Substitutions in a minibinder against a rosid nuclear transcription factor Y protein

Target, a nuclear transcription factor Y protein from rosids, possibly a single domain: MNDEGDKTLPIANVGRIMKQNLPPNAKISKESKQLMQECATEFISFVTGEASDKCHKENRKTVNGDDICWALCSLGFDNYAEAIGRYLYKFRQAELIRINQNKLHETAKDKFEEDATNPSTKHSSHR

Starting binder, 70 residues: PPLTADQMVEIAQVLAERPRAGKSEEAKEKFAEDLKRLAKKFGVSLEDVEEGAALSMKMFFEIGFEVYGN

The predicted pose of the binder on its target:
Amino acid sequence: MNDEGDKTLPIANVGRIMKQNLPPNAKISKESKQLMQECATEFISFVTGEASDKCHKENRKTVNGDDICWALCSLGFDNYAEAIGRYLYKFRQAELIRINQNKLHETAKDKFEEDATNPSTKHSSHR
Amino acid sequence: PPLTADQMVEIAQVLAERPRAGKSEEAKEKFAEDLKRLAKKFGVSLEDVEEGAALSMKMFFEIGFEVYGN
């Protein structure tokens, strides 16, 4: 775990998500993406830190959507927690499966870490 | 009218200040006042800014989930 996802969120994902959530003709500058990236990193770390503390106090290793909703309410975001909770419910099922698999060692799957670019011709030619 | 990307970033910045402001009732009150300040600045209703804040949070979690989950 090299802080790649926990500390700094990738800028490309930030831009894509902004386009998906903003009006189709919104102008999204590079500075806006960078600022949004910083904001998301700070906010997510804040909320997940609270959720992780609750999880740890209950002697659990896996943070779930209820932990996130609790953290949002605890931090004063209770008017947002219901909507975020519904979104997190869908992801919680996939997350629990992925986390359990990660605990069982998945190192053989990361064959592309040596080269950040993917040379697969199928990827480009398919689209 | 929908908020612009720059306006959404300003709302996101207010959200991102909450970690440094802490968990106190004072911090929660400052957050509410900051949203009211932005509503005046943008010339929109407080409800529009609050919807922008909800959208910003949704975007934060979407970004997080697509990269590494929770």

The site was a largely helical, hydrophobic surface. The binder's first helix lay along target Leu35, Cys39 and Phe46, with target Glu42 and Glu50 nearby. Its second helix touched the target loop at Gly76 and Phe77, while its third ran from target Tyr80 past Phe43 to Ile17 and Leu9.

All structures and effects here came from computational prediction, and real binding may differ. Each mutant was built on and compared with the reference, meaning the best design so far.

The first mutant was Lys23→Ile, at a binder loop lysine that touched target Phe46 and Leu75 and formed a salt bridge with Glu50. Computed binding was essentially unchanged. The isoleucine rested against target Ser74 instead, suggesting that the salt bridge had contributed little.

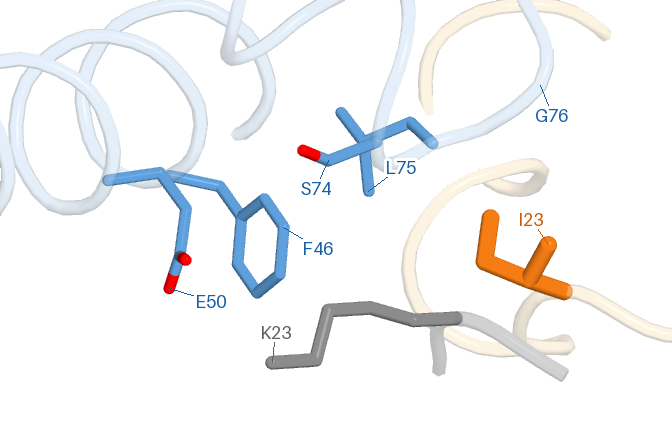
Lys23→Ile, with the old side chain in gray, the new one in orange, and target residues including Phe46, Glu50 and Ser74 in blue. Here and below, any dashes link polar atoms that lie close in one sampled model; a bond that most other predictions lack is treated as absent in the text.

Phe60→His + Phe61→Arg + Glu66→Phe altered the third helix, where both phenylalanines sat among hydrophobic residues around target Phe43 and Ile44, and the glutamate paired with target Arg16. The combination was predicted to diminish binding. The histidine kept part of the packing, the arginine only grazed target Ile44, and the new phenylalanine met target Asn13. Polar groups in a greasy patch or the lost salt bridge could have been responsible.

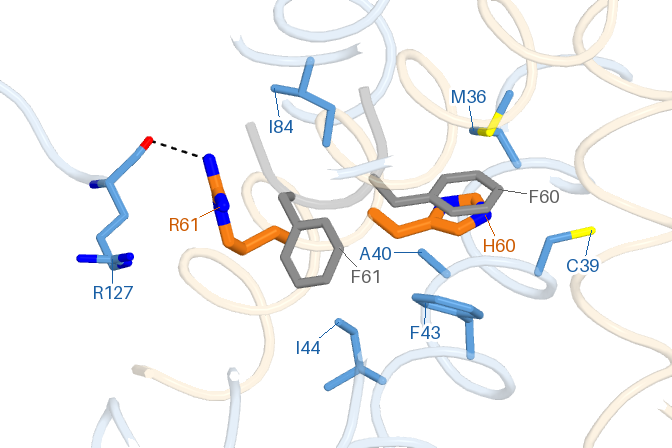
Phe60→His and Phe61→Arg near target Met36, Cys39, Phe43 and Ile44.

Phe61→Val alone replaced the ring that reached target Phe43, Ile44, Val47, Ile68, Leu72, Ile84 and Leu88. Predicted binding held steady. The valine retained only target Ile84, so the ring's extensive packing was apparently dispensable.

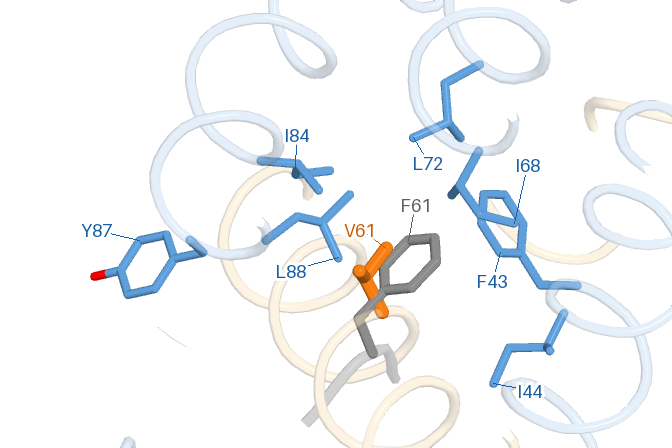
Phe61→Val among target Phe43, Ile44, Ile84 and Leu88.

Phe61→Ala + Phe65→Trp removed the same ring and enlarged a neighbor that lay against target Phe91. There was no clear shift in computed binding. The alanine touched target Tyr87 and the tryptophan Lys90. A small nonpolar residue again seemed acceptable at binder position 61.

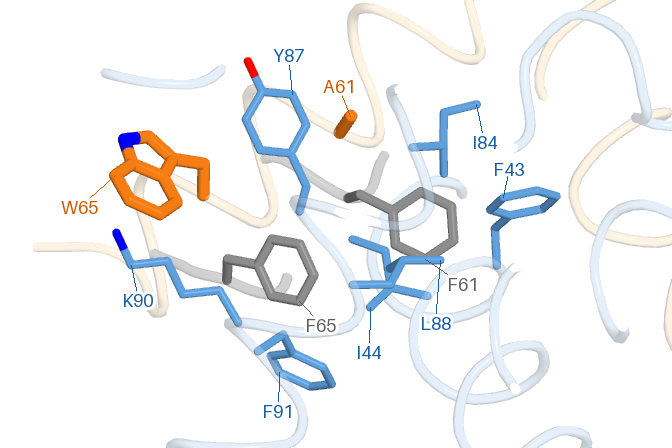
Phe61→Ala and Phe65→Trp with target Tyr87, Lys90 and Phe91.

Phe60→Ile changed the residue covering target Met36, Cys39, Ala40, Phe43 and Ile44. Modelled binding stayed level. The isoleucine held on to target Ala40, Phe43 and Ile44, while binder Ile63 picked up target Met36, so an aliphatic side chain appeared sufficient.

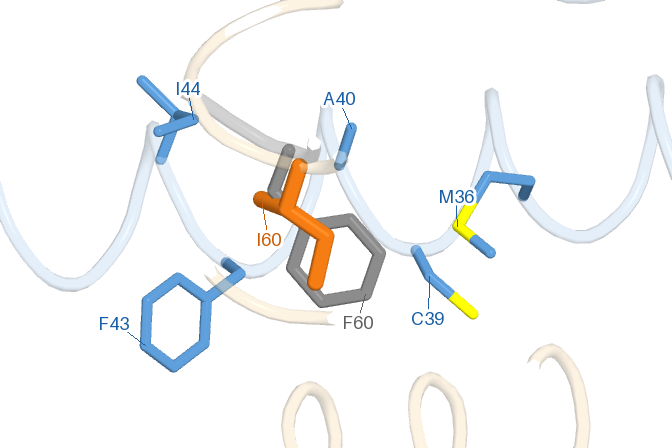
Phe60→Ile beside target Met36, Ala40, Phe43 and Ile44.

Arg20→Glu + Lys23→Glu + Phe31→Tyr reversed the charges paired with target Glu42 and Glu50 and added a hydroxyl to a second-helix ring touching target Phe77 and Tyr80. Computed binding hardly moved. Both new glutamates sat near like charges, and the tyrosine hydrogen-bonded to target Tyr80. Either the salt bridges mattered little or new contacts offset their loss.

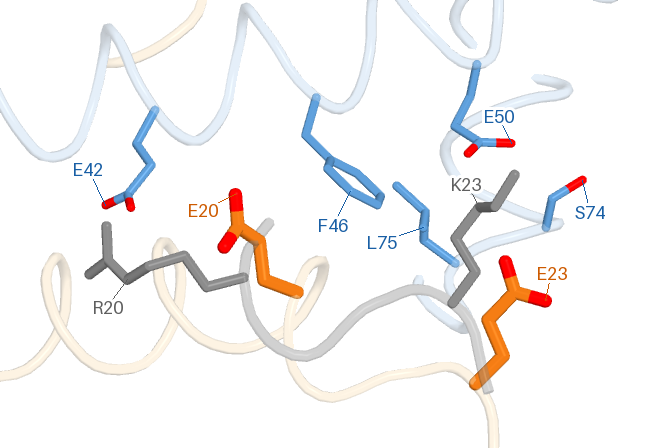
Arg20→Glu and Lys23→Glu near target Glu42, Phe46 and Glu50.

In Ala16→His + Ala53→Trp + Phe61→Ile, the alanines had faced target Cys39 and Tyr80, respectively, and the phenylalanine the cluster around target Ile84. Computed binding went down. The histidine hydrogen-bonded to target Glu42, the tryptophan met Phe77, and the isoleucine made only glancing contact. Since binder position 61 had tolerated smaller residues, bulk at one of the alanine sites seemed the likelier cause.

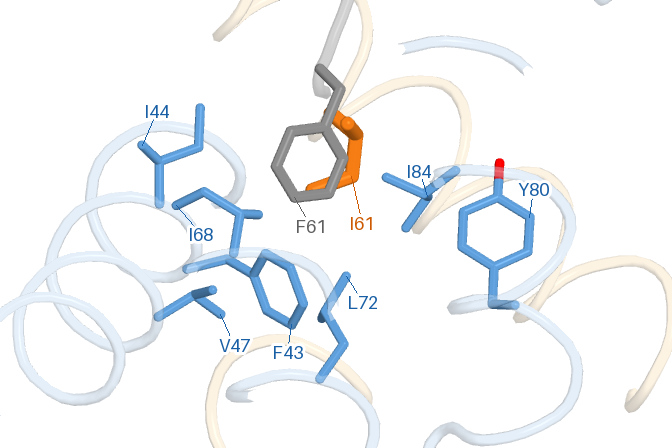
Phe61→Ile with target Phe43, Ile44, Leu72 and Ile84.

Leu3→Tyr + Phe31→Leu + Lys58→Asp replaced a leucine that brushed target Pro23, the ring against target Phe77 and Tyr80, and a lysine hydrogen-bonded to target Asn21. Binding was predicted to remain much the same. The tyrosine found target Leu22 and the new leucine kept Tyr80, while the aspartate scarcely reached the target. The lysine's hydrogen bond thus looked expendable.

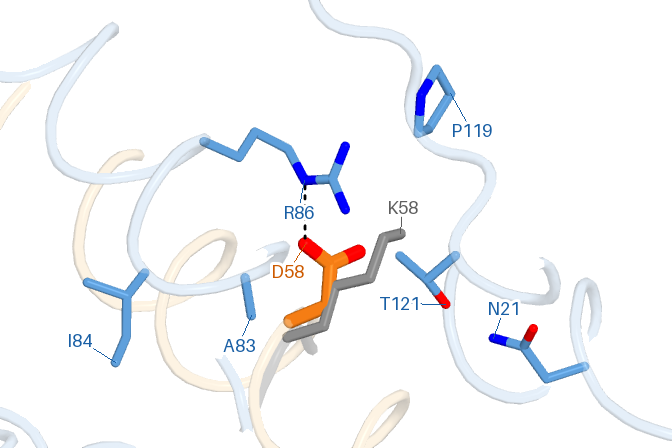
Lys58→Asp with target Asn21, Ala83 and Arg86.

Met8→Arg changed a first-helix residue resting on target Leu22. It left predicted binding about where it was. The arginine kept that contact and hydrogen-bonded to the backbone of target Asn21, but binder Pro2, Ala5 and Asp6 lost their contacts, perhaps cancelling any gain.

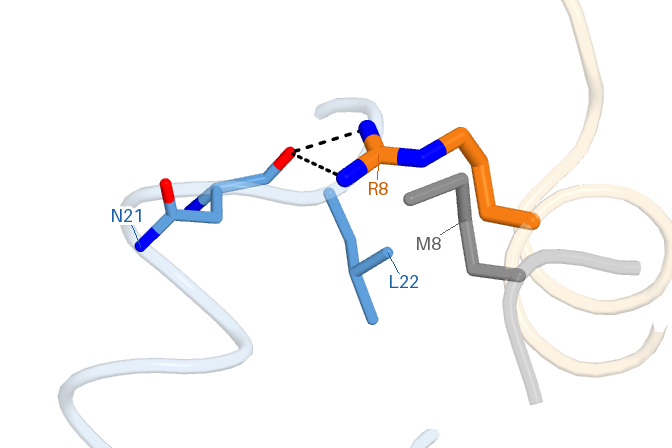
Met8→Arg beside target Asn21 and Leu22.

Arg18→Lys exchanged a first-helix arginine that lay against target Phe46 and Phe77 and hydrogen-bonded to the Leu75 backbone. This was predicted to boost binding, and the mutant became the reference. The lysine preserved the hydrogen bond and the contact with target Phe77, which binder Pro19 now also touched. Its slimmer charged end may have let the helix settle better against the target loop.

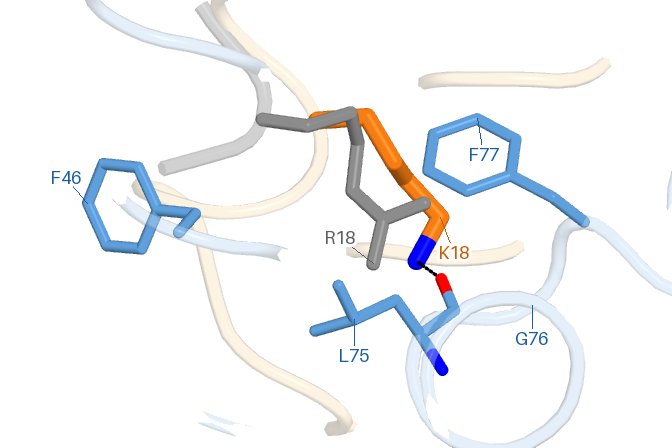
Arg18→Lys with target Phe46, Leu75, Gly76 and Phe77.

Leu15→Tyr + Lys18→Glu + Ile63→Leu changed that lysine, a leucine on target Phe77, and an isoleucine touching target Val14, Ile17 and Ala40. Predicted binding fell. The tyrosine reached target Tyr80 and the new leucine lay along Leu9, Asn13, Val14 and Ile17, but the glutamate had no stable partner. A carboxylate cannot donate a hydrogen bond to a backbone carbonyl, a plausible cause that was not tested alone.

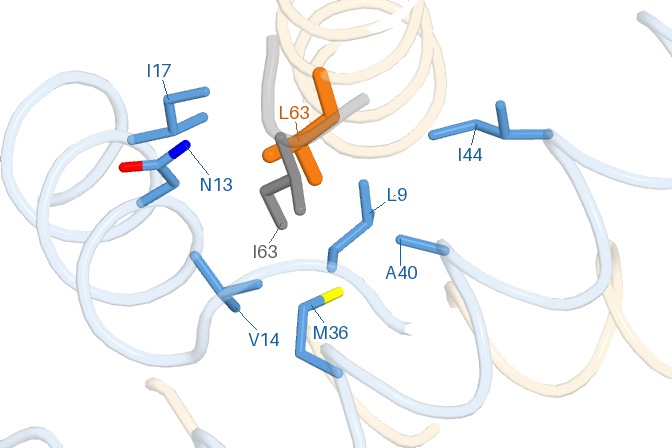
Ile63→Leu among target Leu9, Asn13, Val14 and Ile17.

Leu55→Gln put an amide where a third-helix leucine leaned on target Asn21. The modelled effect on binding was negligible. The glutamine hydrogen-bonded to that asparagine while binder Lys58 stopped doing so, probably an even trade.

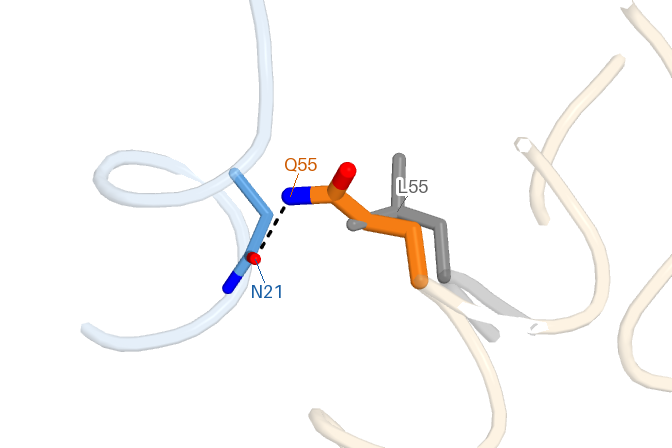
Leu55→Gln next to target Asn21.

Ala16→Ser + Pro19→Val + Met57→Tyr involved the alanine on target Cys39, a proline against target Phe46, Leu75 and Phe77, and a methionine nestled among target Phe43, Leu72, Phe77, Tyr80 and Ile84. Together they were predicted to diminish binding. The serine bonded to the backbone of target Cys39, the valine traded Leu75 for Phe43, and the tyrosine lost Phe77. Crowding or buried hydroxyls may have hurt, though no single substitution could be blamed.

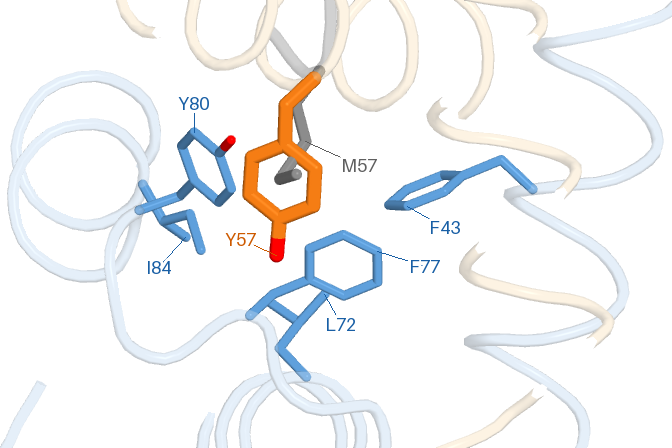
Met57→Tyr among target Phe43, Phe77, Tyr80 and Ile84.

Pro19→Ala + Val67→Ile replaced the same proline and a valine touching target Leu9 at the end of the third helix. Computed binding went up, and both substitutions joined Lys18 in the reference. The alanine sat against target Phe43 and Phe77, while the isoleucine spanned target Lys7, Thr8 and Leu9. Alanine's preference for helices and isoleucine's longer reach could each have helped.

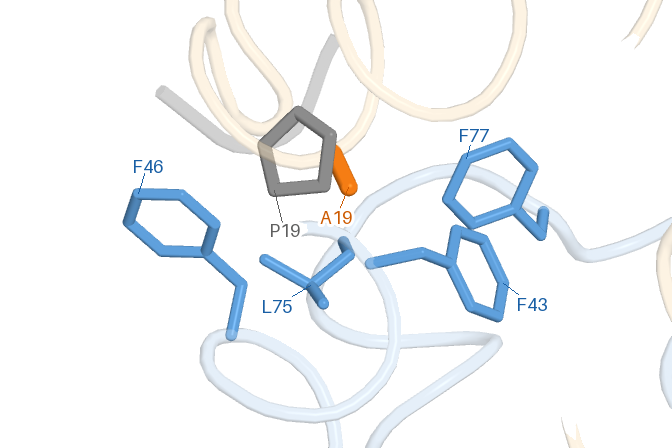
Pro19→Ala with target Phe43, Phe46, Leu75 and Phe77.

Gln13→Glu + Leu15→Ala + Ala19→Val altered first-helix residues that touched, in turn, target Cys39, Phe77, and both Phe43 and Phe77. The result was lower computed binding. The glutamate kept its contact, the new alanine nearly lost touch with the target, and the valine added target Phe46 and Leu75. Losing the leucine's packing may have been costly, as may fitting a branched valine into the helix.

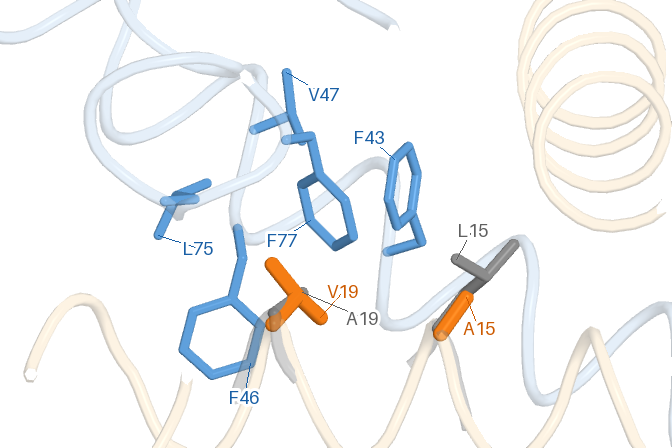
Leu15→Ala and Ala19→Val near target Phe43, Phe46 and Phe77.

Arg20→Leu + Met59→Val replaced the partner of target Glu42 and a methionine contacting target Ile17, Met18, Asn21 and Met36. Predicted binding was comparable to that of the reference. The leucine stayed on target Phe46, and the valine gave up only Met18. Once more, the salt bridge appeared optional.

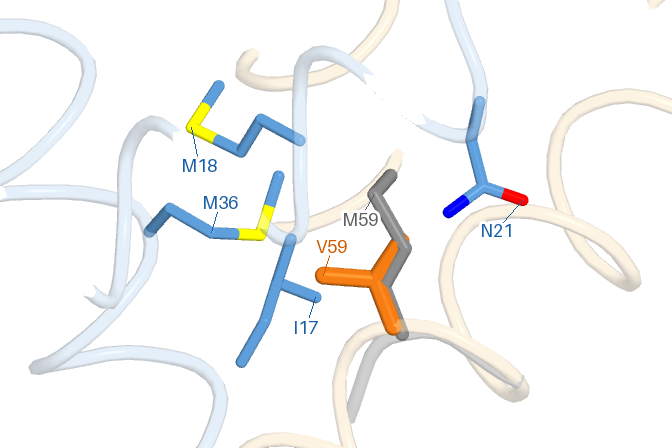
Met59→Val among target Ile17, Met18, Asn21 and Met36.

Met8→Ala + Gln13→Lys + Ala54→Ile changed residues lying against target Leu22, Cys39 and Tyr80, respectively. The set was predicted to boost binding and was carried into the reference. The new alanine made little contact, the lysine stretched across target Leu35 and Cys39, and the isoleucine remained on Tyr80. Binder Glu62 also gained a hydrogen bond to target Tyr87. Fuller coverage of nonpolar surface was a possible reason, but the individual contributions were unresolved.

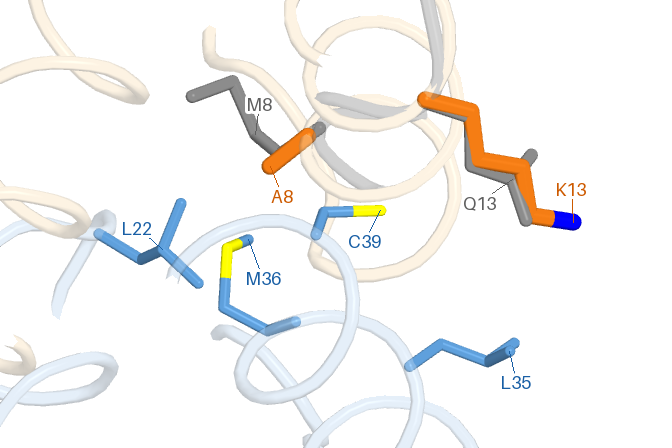
Met8→Ala and Gln13→Lys with target Leu22, Leu35, Met36 and Cys39.

Asp6→Tyr + Ala12→Met + Asn70→Asp replaced an aspartate hydrogen-bonded to target Ser32, an alanine against target Met36 and Cys39, and a terminal residue that skimmed target Arg92. Computed binding went down sharply. The tyrosine found no lasting contact, the new aspartate stayed peripheral, and the methionine extended to target Ala40 and Phe43. The bond to target Ser32 had vanished harmlessly with Met8→Arg, which pointed toward crowding at binder position 12.

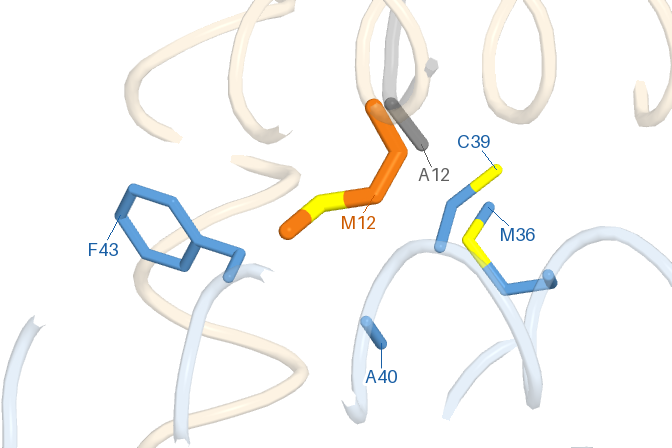
Ala12→Met facing target Met36, Cys39, Ala40 and Phe43.

Ala12→Ile + Lys23→Leu changed the same alanine and the loop lysine, which by then touched target Ser74 and Gly76 and paired with Asp78. This mutant was predicted to diminish binding greatly. The isoleucine gained no new partners, the leucine only skirted the target loop, and binder Asp6 and Lys13 lost contact with target Ser32 and Cys39. Bulk at binder position 12 probably displaced the first helix, although the lysine, replaceable earlier, might have mattered more in its new pairing.

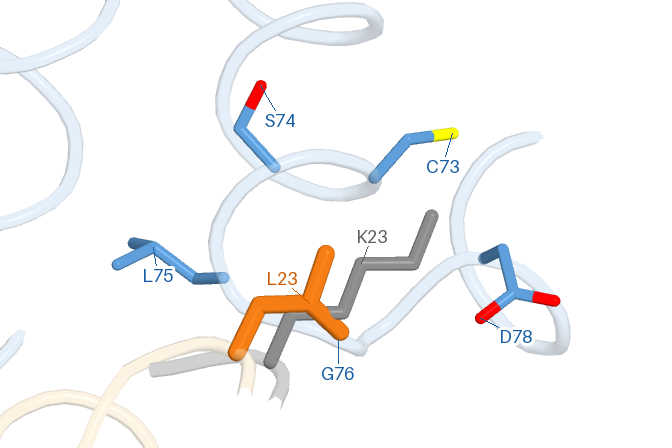
Lys23→Leu near target Ser74, Gly76 and Asp78.

The best design overall carried Met8→Ala + Gln13→Lys + Arg18→Lys + Pro19→Ala + Ala54→Ile + Val67→Ile. Its predicted binding was far better than that of the starting binder, and its interface was modelled with confidence.

Final sequence: PPLTADQAVEIAKVLAEKARAGKSEEAKEKFAEDLKRLAKKFGVSLEDVEEGAILSMKMFFEIGFEIYGN

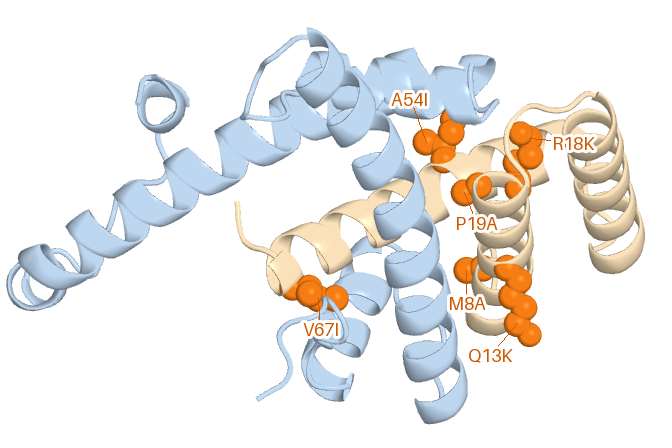
The final complex, with the target in pale blue, the binder in pale orange, and side chains that differ from the start as orange spheres.

The predictions favored a binder that laid two helices closely against the target's hydrophobic surface. On the first, that meant alanines at positions 12, 16 and 19, facing target Met36, Cys39, Phe43 and Phe77, with leucine retained at 15. Lysine at binder position 18, donating a hydrogen bond to the backbone of target Leu75, was the only gain traced to a single substitution. On the third helix, nonpolar residues at 57, 59, 60, 61 and 63 formed the central contact, though 59, 60 and 61 accepted smaller ones. Binder Ala8, Lys13, Ile54 and Ile67 were favored as parts of combinations.

The predictions argued most strongly against bulk at binder position 12. Also disfavored, always alongside other substitutions, were larger residues at 16, valine at 19, an acid at 18, replacement of Leu15, and polar groups in the third helix's hydrophobic center. Salt bridges to target Glu42 and Glu50 seemed to count for less in predicted binding than a close, uncrowded nonpolar fit.